Shaping a nanobody against a YlxR family protein

The target, a YlxR family protein from Actinomycetes, possibly one domain of it: MVIRTCVGCRQRADKSTLVRVVARREGTEWSVLPDARGTLPGRGAYLHPSPECLDLAIRRRAFGRALRVEGRLTTDALGALFAQNQDQST

The starting nanobody: QVQLQESGGGLVQAGGSLRLSCAASGGKFILLNGAWFRQAPGKAREFAAGINAIGGSTDYEDSVKGRFTISRDNAKNTMYLQMNSLKPEDTAVYYCAAGPWDPDANLRDESDYEYWGKGTQVTVSS

Structure prediction before any mutation:
């Protein structure tokens, strides 16, 4: 069992219950992306896969510090991943 | 790690409907793209439908578009294939597949899926 801290709610949890996220430079800003394989380059952080923990991390401005990046960050990919409903129609 | 189990296959008359289910265990299903592939007798396995982990966008092989609908329920770690207006040429073993989300992944590409179910038989009689 490997323990990590969720950057949103700050609770310790088994790493298997968390999503690793990394920052990837995209133009003039950073995108915070889920790292499903664990192979994306860069500093990682861990987050419960929930809108609540995402919102906490955004409000606390936790991603910049945890991922060791400066400048504008977008979390749109994580928002889309953790949305309540997914569009399944063509 | 991730185990996939299909259910819902069977025998149905042409024009009928079936709903396939694919239950996932042992991993974080929310991080996975999902797909259904099918293999008709004597043919290579081919893509039928796929659904992206992020945003839930879908893709369909032309021969099933408008008749099949892929969906997912992340709370239940399950994805579904609703098959309507079935034809005898839809007869095949249907496999669910899942693979880690990747910014460059191709929903249609078999090699982007690491986890596979055993398959469920769908037979459409005329």
């Amino acid at each position: 069992m490997v323990i990590r801290t969720c950057v949103g709610c700050r609770q310790r949890a088994d790493k298997s219950t968390l999503v690793r996220v990394v920052a990837r430079r995209e133009g003039t800003e950073w995108s915070v992306l889920p790292d499903a394989r664990g192979t994306l380059p860069g500093r990682g952080a861990y987050l419960h896969p929930s809108p609540e923990c995402l919102d906490l991390a955004i409000r606390r401005r936790a991603f910049g510090r945890a991922l060791r990046v400066e400048g504008r960050l977008t979390t749109d990919a994580l928002g889309a991943l953790f949305a309540q409903n997914q569009d399944q129609s063509t | 790690q991730v185990q996939l189990q299909e259910s819902g296959g069977g025998l149905v008359q042409a024009g009928g409907s079936l709903r396939l289910s694919c239950a996932a265990s042992g991993g974080k299903f929310i991080l996975l793209n999902g797909a259904w592939f099918r293999q008709a007798p004597g043919k290579a396995r081919e893509f039928a439908a796929g659904i992206n982990a992020i945003g839930g966008s879908t893709d369909y092989e032309d021969s099933v578009k408008g008749r099949f609908t892929i969906s997912r329920d992340n709370a239940k770690n399950t994805m579904y294939l609703q098959m309507n207006s079935l034809k005898p040429e839809d007869t095949a073993v249907y496999y669910c597949a899942a693979g880690p989300w990747d910014p460059d992944a191709n929903l249609r590409d078999e090699s982007d899926y690491e986890y596979w179910g055993k398959g469920t038989q769908v037979t459409v009689s005329s």

The site combines helical residues of the target, including Ser16, Ala77, Leu81, Gln84 and Asn85, strand residues Val19, Arg24, Leu33 and Pro34, and loop residues such as Leu18, Ala36, Arg37 and Pro49. Every structure and binding effect here is computed, and however plausible, none is measured. Numbering runs sequentially along each chain, with no antibody scheme. Each change is made in the nanobody, whose starting form has no reliably modelled position on the target.

1. How do isoleucine 30 to valine in CDR1 and alanine 53 to asparagine in CDR2 affect the starting design? The mutant probably underperforms it. One side chain loses a carbon and the other gains a polar amide, but neither design settles on the target, so contacts cannot explain the difference.

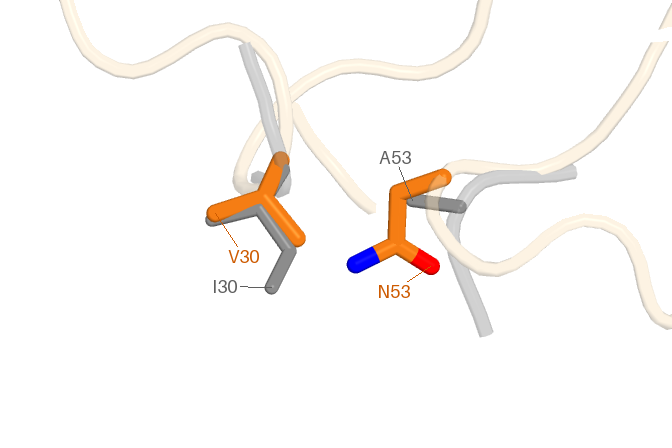
Isoleucine 30 to valine and alanine 53 to asparagine, with the old binder laid onto the new pose and no target residue near enough to draw; close-ups show old side chains gray, new ones orange and target residues blue. These views use one predicted model apiece and draw its polar contacts as dashes; some don't hold up in repeat predictions, and the text doesn't count them.

2. Does lysine 28 to arginine, in CDR1, leave binding better or worse? Worse, by prediction. Arginine keeps the positive charge and offers more hydrogen-bond donors, yet the nanobody's placement stays uncertain, with no dependable partner for them.

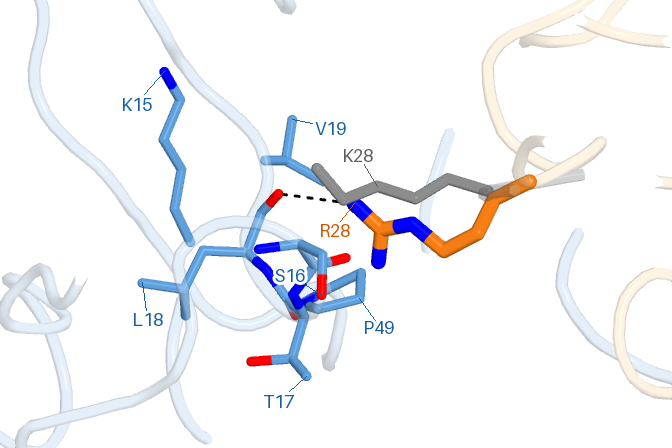
Lysine 28 to arginine, with target residues Lys15 through Val19 and Pro49.

3. Gain, loss or no change from glutamate 114 to aspartate, in CDR3? A predicted loss. The acid now sits one carbon closer to the backbone. Reach could matter, but neither model is firm enough to show it.

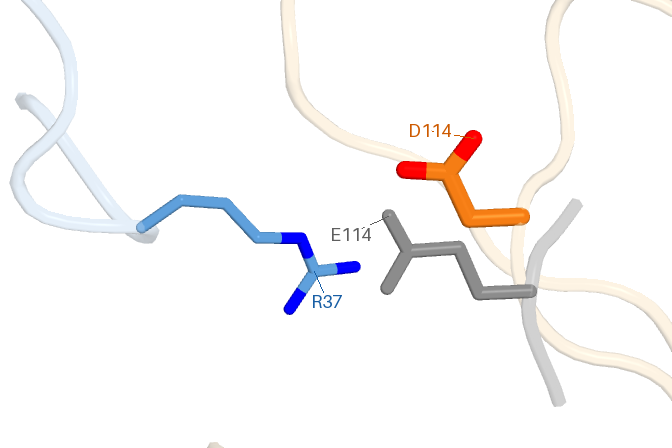
Glutamate 114 to aspartate, with the target's Arg37.

4. True or false: glycine 55 to aspartate, in CDR2, alters binding very little? False; predicted binding deteriorates. A charged side chain replaces the most flexible residue, and the binding arrangement remains unresolved, as does the cause.

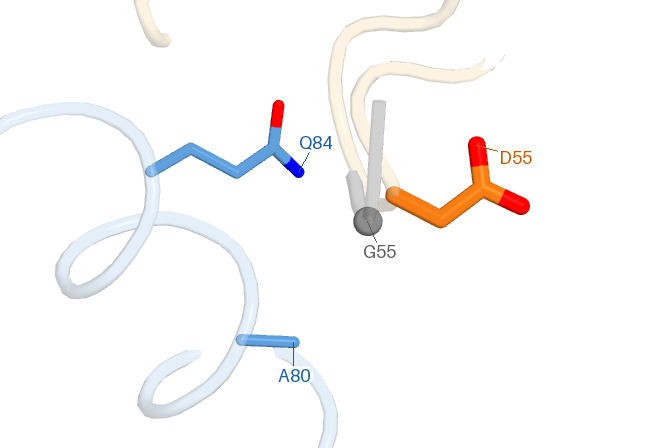
Glycine 55 to aspartate, with the target's Ala80 and Gln84.

5. Is isoleucine 30 to serine, together with aspartate 112 to glutamate in CDR3, harmful or helpful? Harmful, the prediction suggests. CDR1 gives up a hydrophobic side chain while a CDR3 acid lengthens. With no trustworthy interface, we cannot blame either one.

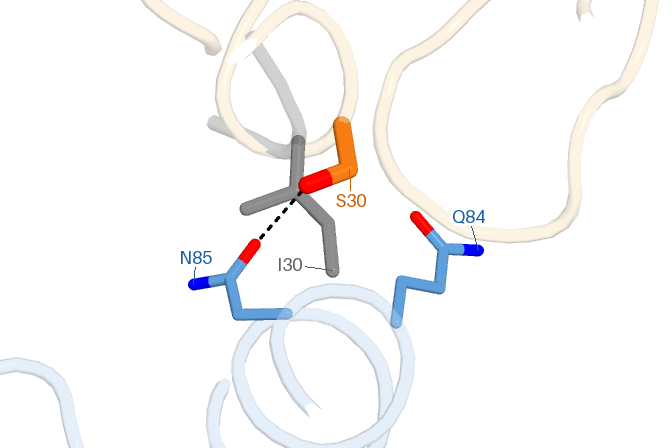
Isoleucine 30 to serine, with the old binder laid onto the new pose and the target's Gln84 and Asn85 drawn.

6. How does the nanobody fare with isoleucine 54 to serine in CDR2 and proline 100 to isoleucine in CDR3? It probably falls behind the starting design. The first change removes nonpolar surface and the second removes a ring that restrains the backbone. Either could be costly, though there are no reliable contacts to consult.

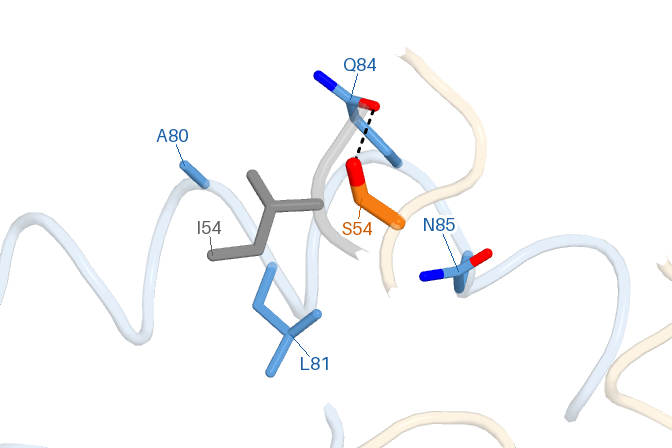
Isoleucine 54 to serine, with the old binder laid onto the new pose and the target's Ala80, Leu81, Gln84 and Asn85 drawn.

7. Is binding better or worse with proline 100 to leucine and glutamate 114 to asparagine? Worse, as computed. CDR3 loses a rigid residue and a negative charge at once, and the nanobody still finds no definite seat. We keep the starting sequence.

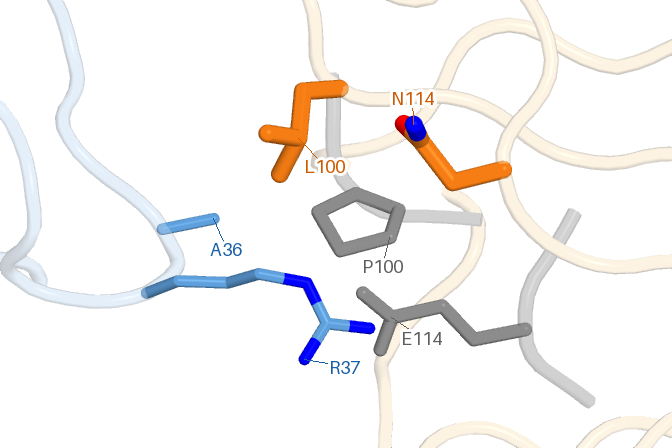
Proline 100 to leucine and glutamate 114 to asparagine, with the target's Ala36 and Arg37.

8. Does serine 57 to arginine, in CDR2, bring a gain, a loss or no change? A loss is expected. Adding a long cation to an arginine-rich target might be unfavorable, but the models are too uncertain to tie the result to any contact.

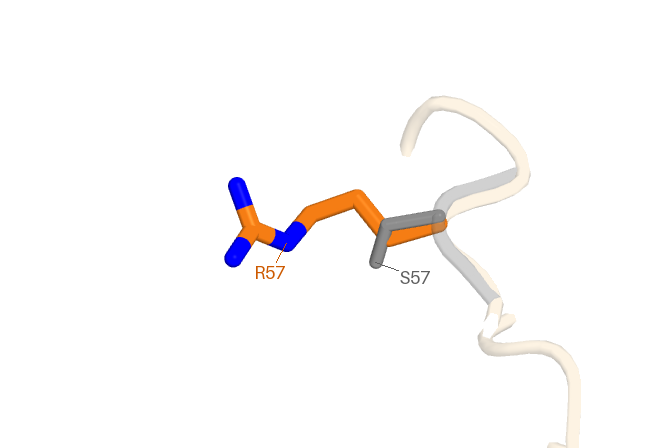
Serine 57 to arginine, with the old binder laid onto the new pose and no target residue near enough to draw.

9. True or false: isoleucine 30 to phenylalanine makes little difference? False; predicted binding improves. The nanobody now takes up a well-defined position, with Phe30 nestled against the target's Val19, Pro49, Leu81 and Asn85. A broad, flat ring suits this mostly nonpolar patch, and it plausibly anchors the binder by bridging strand, loop and helix. This mutant becomes the best design so far.

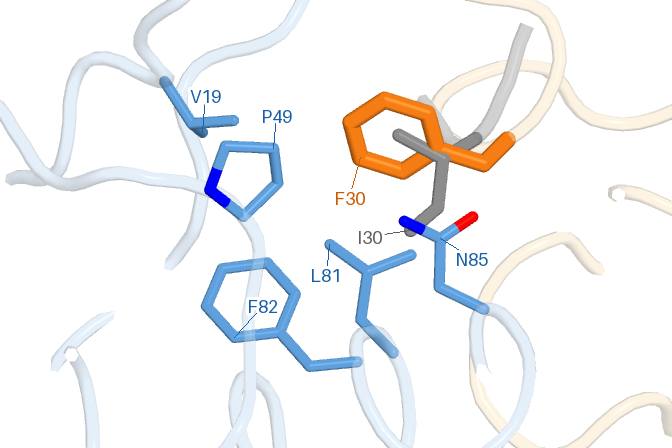
Isoleucine 30 to phenylalanine, with the target's Val19, Pro49, Leu81, Phe82 and Asn85.

10. With Phe30 in place, is glycine 55 to aspartate harmful or helpful? Very harmful, according to the prediction. The backbone of Gly55 makes a hydrogen bond to the target's Gln84, and with aspartate the entire arrangement becomes uncertain. Such a close approach to the helix may leave no room for a side chain, or may need a backbone shape that favors glycine. Gly55 stays.

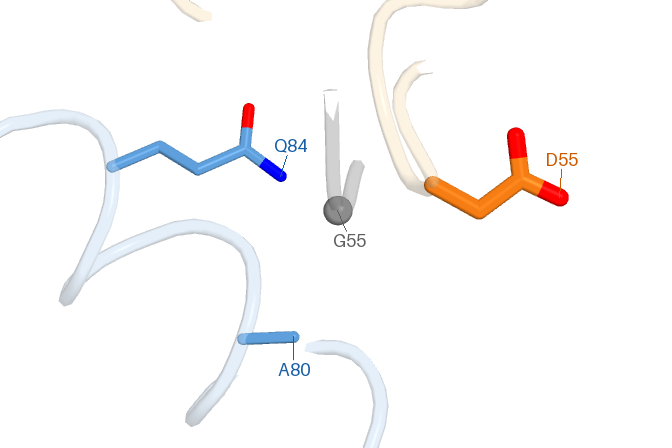
Glycine 55 to aspartate in the Phe30 design, with the target's Ala80 and Gln84.

11. How does lysine 28 to arginine, paired with glycine 99 to alanine in CDR3, compare with the best design so far? It probably outperforms it by a wide margin. Arg28 hydrogen-bonds to the backbone of the target's Ser16 and Leu18, just as Lys28 does. Ala99 grazes the target's Arg37, where glycine has no lasting contact. Those small differences hardly explain so large a result. Arginine may hold the backbone carbonyls more securely, or alanine may steady CDR3, but arginine alone fares worse in mutant 2, before Phe30, and we cannot divide the credit. Both changes carry forward.

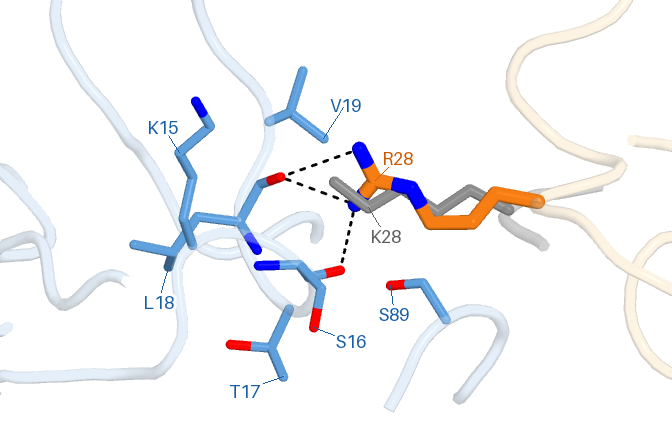
Lysine 28 to arginine, with target residues Lys15 through Val19 and Ser89.

12. Do phenylalanine 30 to leucine and glycine 55 to glutamine leave binding better or worse? Far worse, by prediction. Beforehand, Phe30 rests on the target's Val19, Pro49 and Leu81, and Gly55 brushes Ala80; afterward the nanobody cannot be placed with confidence. Shrinking the anchor and crowding the helix are both credible causes, so we keep both residues as they are.

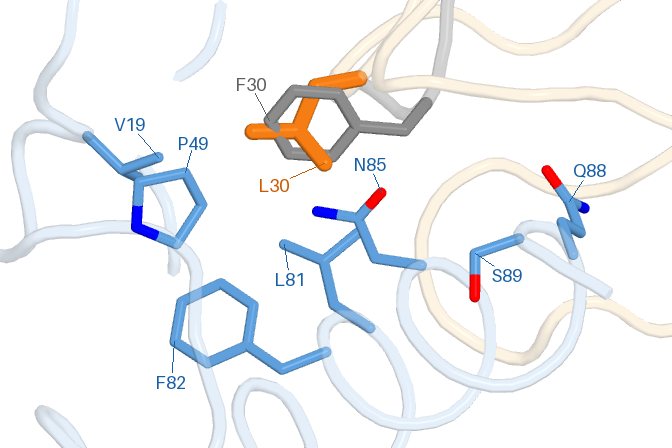
Phenylalanine 30 to leucine, with target residues including Val19, Pro49, Leu81, Phe82 and Asn85.

13. Gain, loss or no change from asparagine 106 to threonine and aspartate 112 to asparagine, both in CDR3? A predicted gain. Position 106 makes no sustained contact with the target in either form, and position 112 only skims the target's Arg37, charged or neutral. The contacts give no explanation, though an effect on the loop's own shape is conceivable. The pair joins the best design so far.

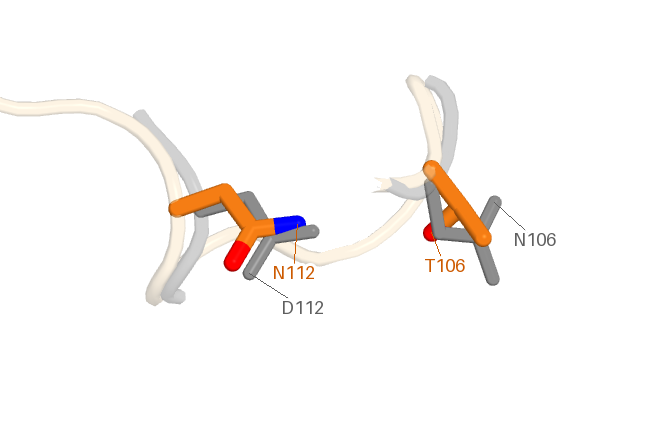
Aspartate 112 to asparagine and asparagine 106 to threonine, with no target residue near enough to draw.

14. True or false: phenylalanine 30 to tryptophan with leucine 31 to aspartate, both in CDR1, alters binding very little? False; computed binding deteriorates sharply. Phe30 lies in its patch and Leu31 against the target's Ala36, but the mutant has no dependable position. Tryptophan may be too bulky, or aspartate may put a charge against nonpolar surface. Since they arrive together, this does not rule out tryptophan alone. Neither is kept.

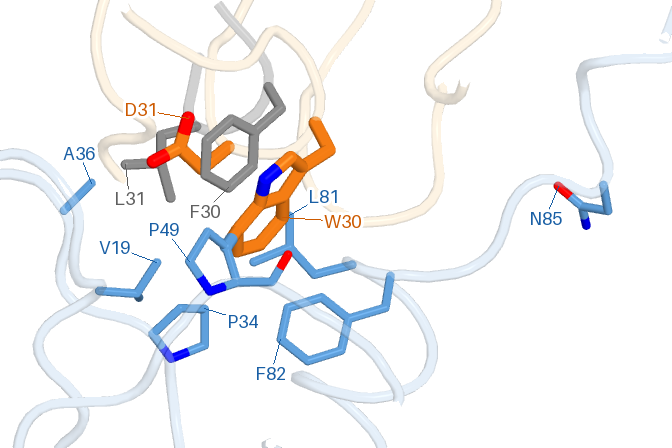
Phenylalanine 30 to tryptophan and leucine 31 to aspartate, with target residues including Val19, Ala36, Pro49 and Leu81.

15. Is arginine 28 to valine, with phenylalanine 30 to leucine, harmful or helpful? Strongly harmful, the models suggest. Valine has no side-chain donor, and the hydrogen bonds to the target's Ser16 and Leu18 disappear. Leu30 keeps the target's Leu81 and picks up Phe82, but lets go of Val19, Pro49 and Asn85, and the nanobody shifts. CDR1 seems to lose both of its holds, and we discard the pair.

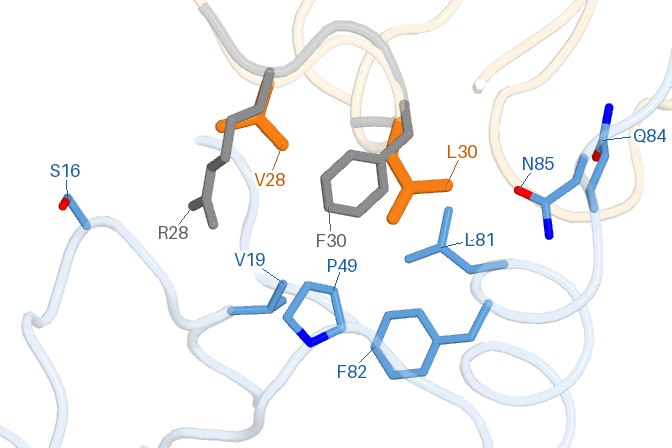
Phenylalanine 30 to leucine and arginine 28 to valine, with target residues including Ser16, Val19, Pro49, Leu81 and Phe82.

16. How does phenylalanine 30 to isoleucine, on its own, affect the best design so far? The mutant probably underperforms it by a long way. Isoleucine retains the target's Leu81 but loses Val19, Pro49 and Asn85. This isolates position 30: even with the other accepted changes present, being hydrophobic is not enough, and the ring's reach and shape appear to matter. Phe30 stays.

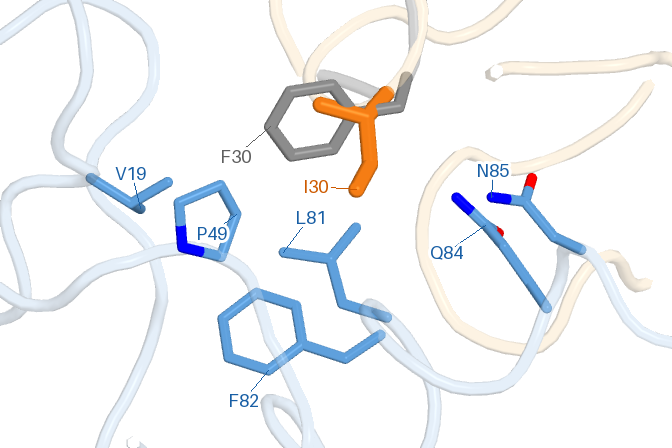
Phenylalanine 30 to isoleucine, with target residues including Val19, Pro49, Leu81 and Asn85.

17. Is binding better or worse with arginine 28 to isoleucine and, in CDR3, tryptophan 101 to tyrosine? Much worse, as predicted. Ile28 makes only glancing contact with the target's Ser16, in place of arginine's hydrogen bonds. Trp101 covers the target's Leu33 and Pro34, whereas the smaller tyrosine reaches only Pro34. Elsewhere, Phe30 gains contact with the target's Phe82 and the backbone of the binder's Ala53 hydrogen-bonds to Gln84, apparently without making up the deficit. Either change could be responsible, and neither is kept.

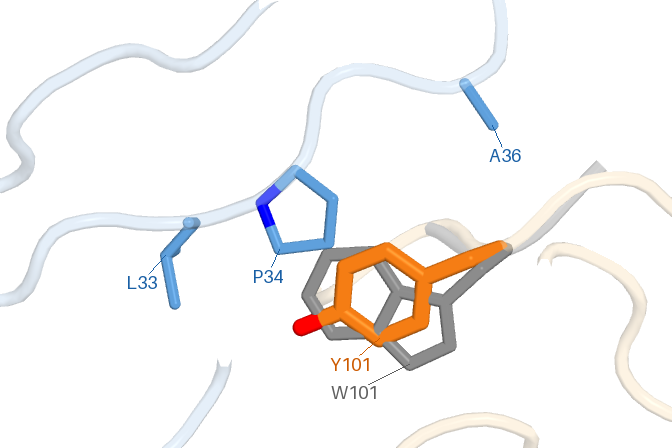
Tryptophan 101 to tyrosine, with the target's Leu33, Pro34 and Ala36.

The best design overall is mutant 13, carrying Arg28, Phe30, Ala99, Thr106 and Asn112. Its interface is confidently modelled, and it is predicted to bind far better than the start.

Its sequence: QVQLQESGGGLVQAGGSLRLSCAASGGRFFLLNGAWFRQAPGKAREFAAGINAIGGSTDYEDSVKGRFTISRDNAKNTMYLQMNSLKPEDTAVYYCAAAPWDPDATLRDESNYEYWGKGTQVTVSS

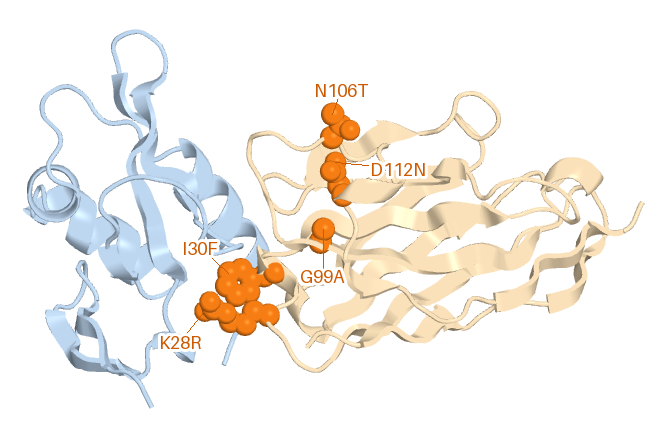
The whole final complex, with the target pale blue, the binder pale orange and the side chains that differ from the start as orange spheres.

So what does this target want? The predictions most clearly favor phenylalanine at binder position 30, spanning the target's Val19, Pro49, Leu81 and Asn85. Beside it they favor a long hydrogen-bond donor, Arg28, for the backbone of Ser16 and Leu18, though its benefit appears only in company with Ala99. Nonpolar side chains extend the modelled interface: the binder's Leu31 meets Ala36, Ile54 meets Pro34, Ala77 and Leu81, and framework Ala75 meets Gln88. Position 55, close to the target's helix, seems best left as glycine.

In CDR3, the model favors rings and acids. The binder's Pro100 lies against Ala36 and Arg37, Trp101 against Leu33 and Pro34, and Pro103 against Arg24, Leu33 and Leu40. Its Asp102 and Glu114 form salt bridges with the target's Arg37, and Asp104 with Arg24, although none of these is tested alone in the settled complex. The predictions argue against smaller aliphatic residues at 30 and aspartate at 55 and, less firmly because the changes come in pairs, against nonpolar residues at 28, a charge at 31 and a smaller ring at 101.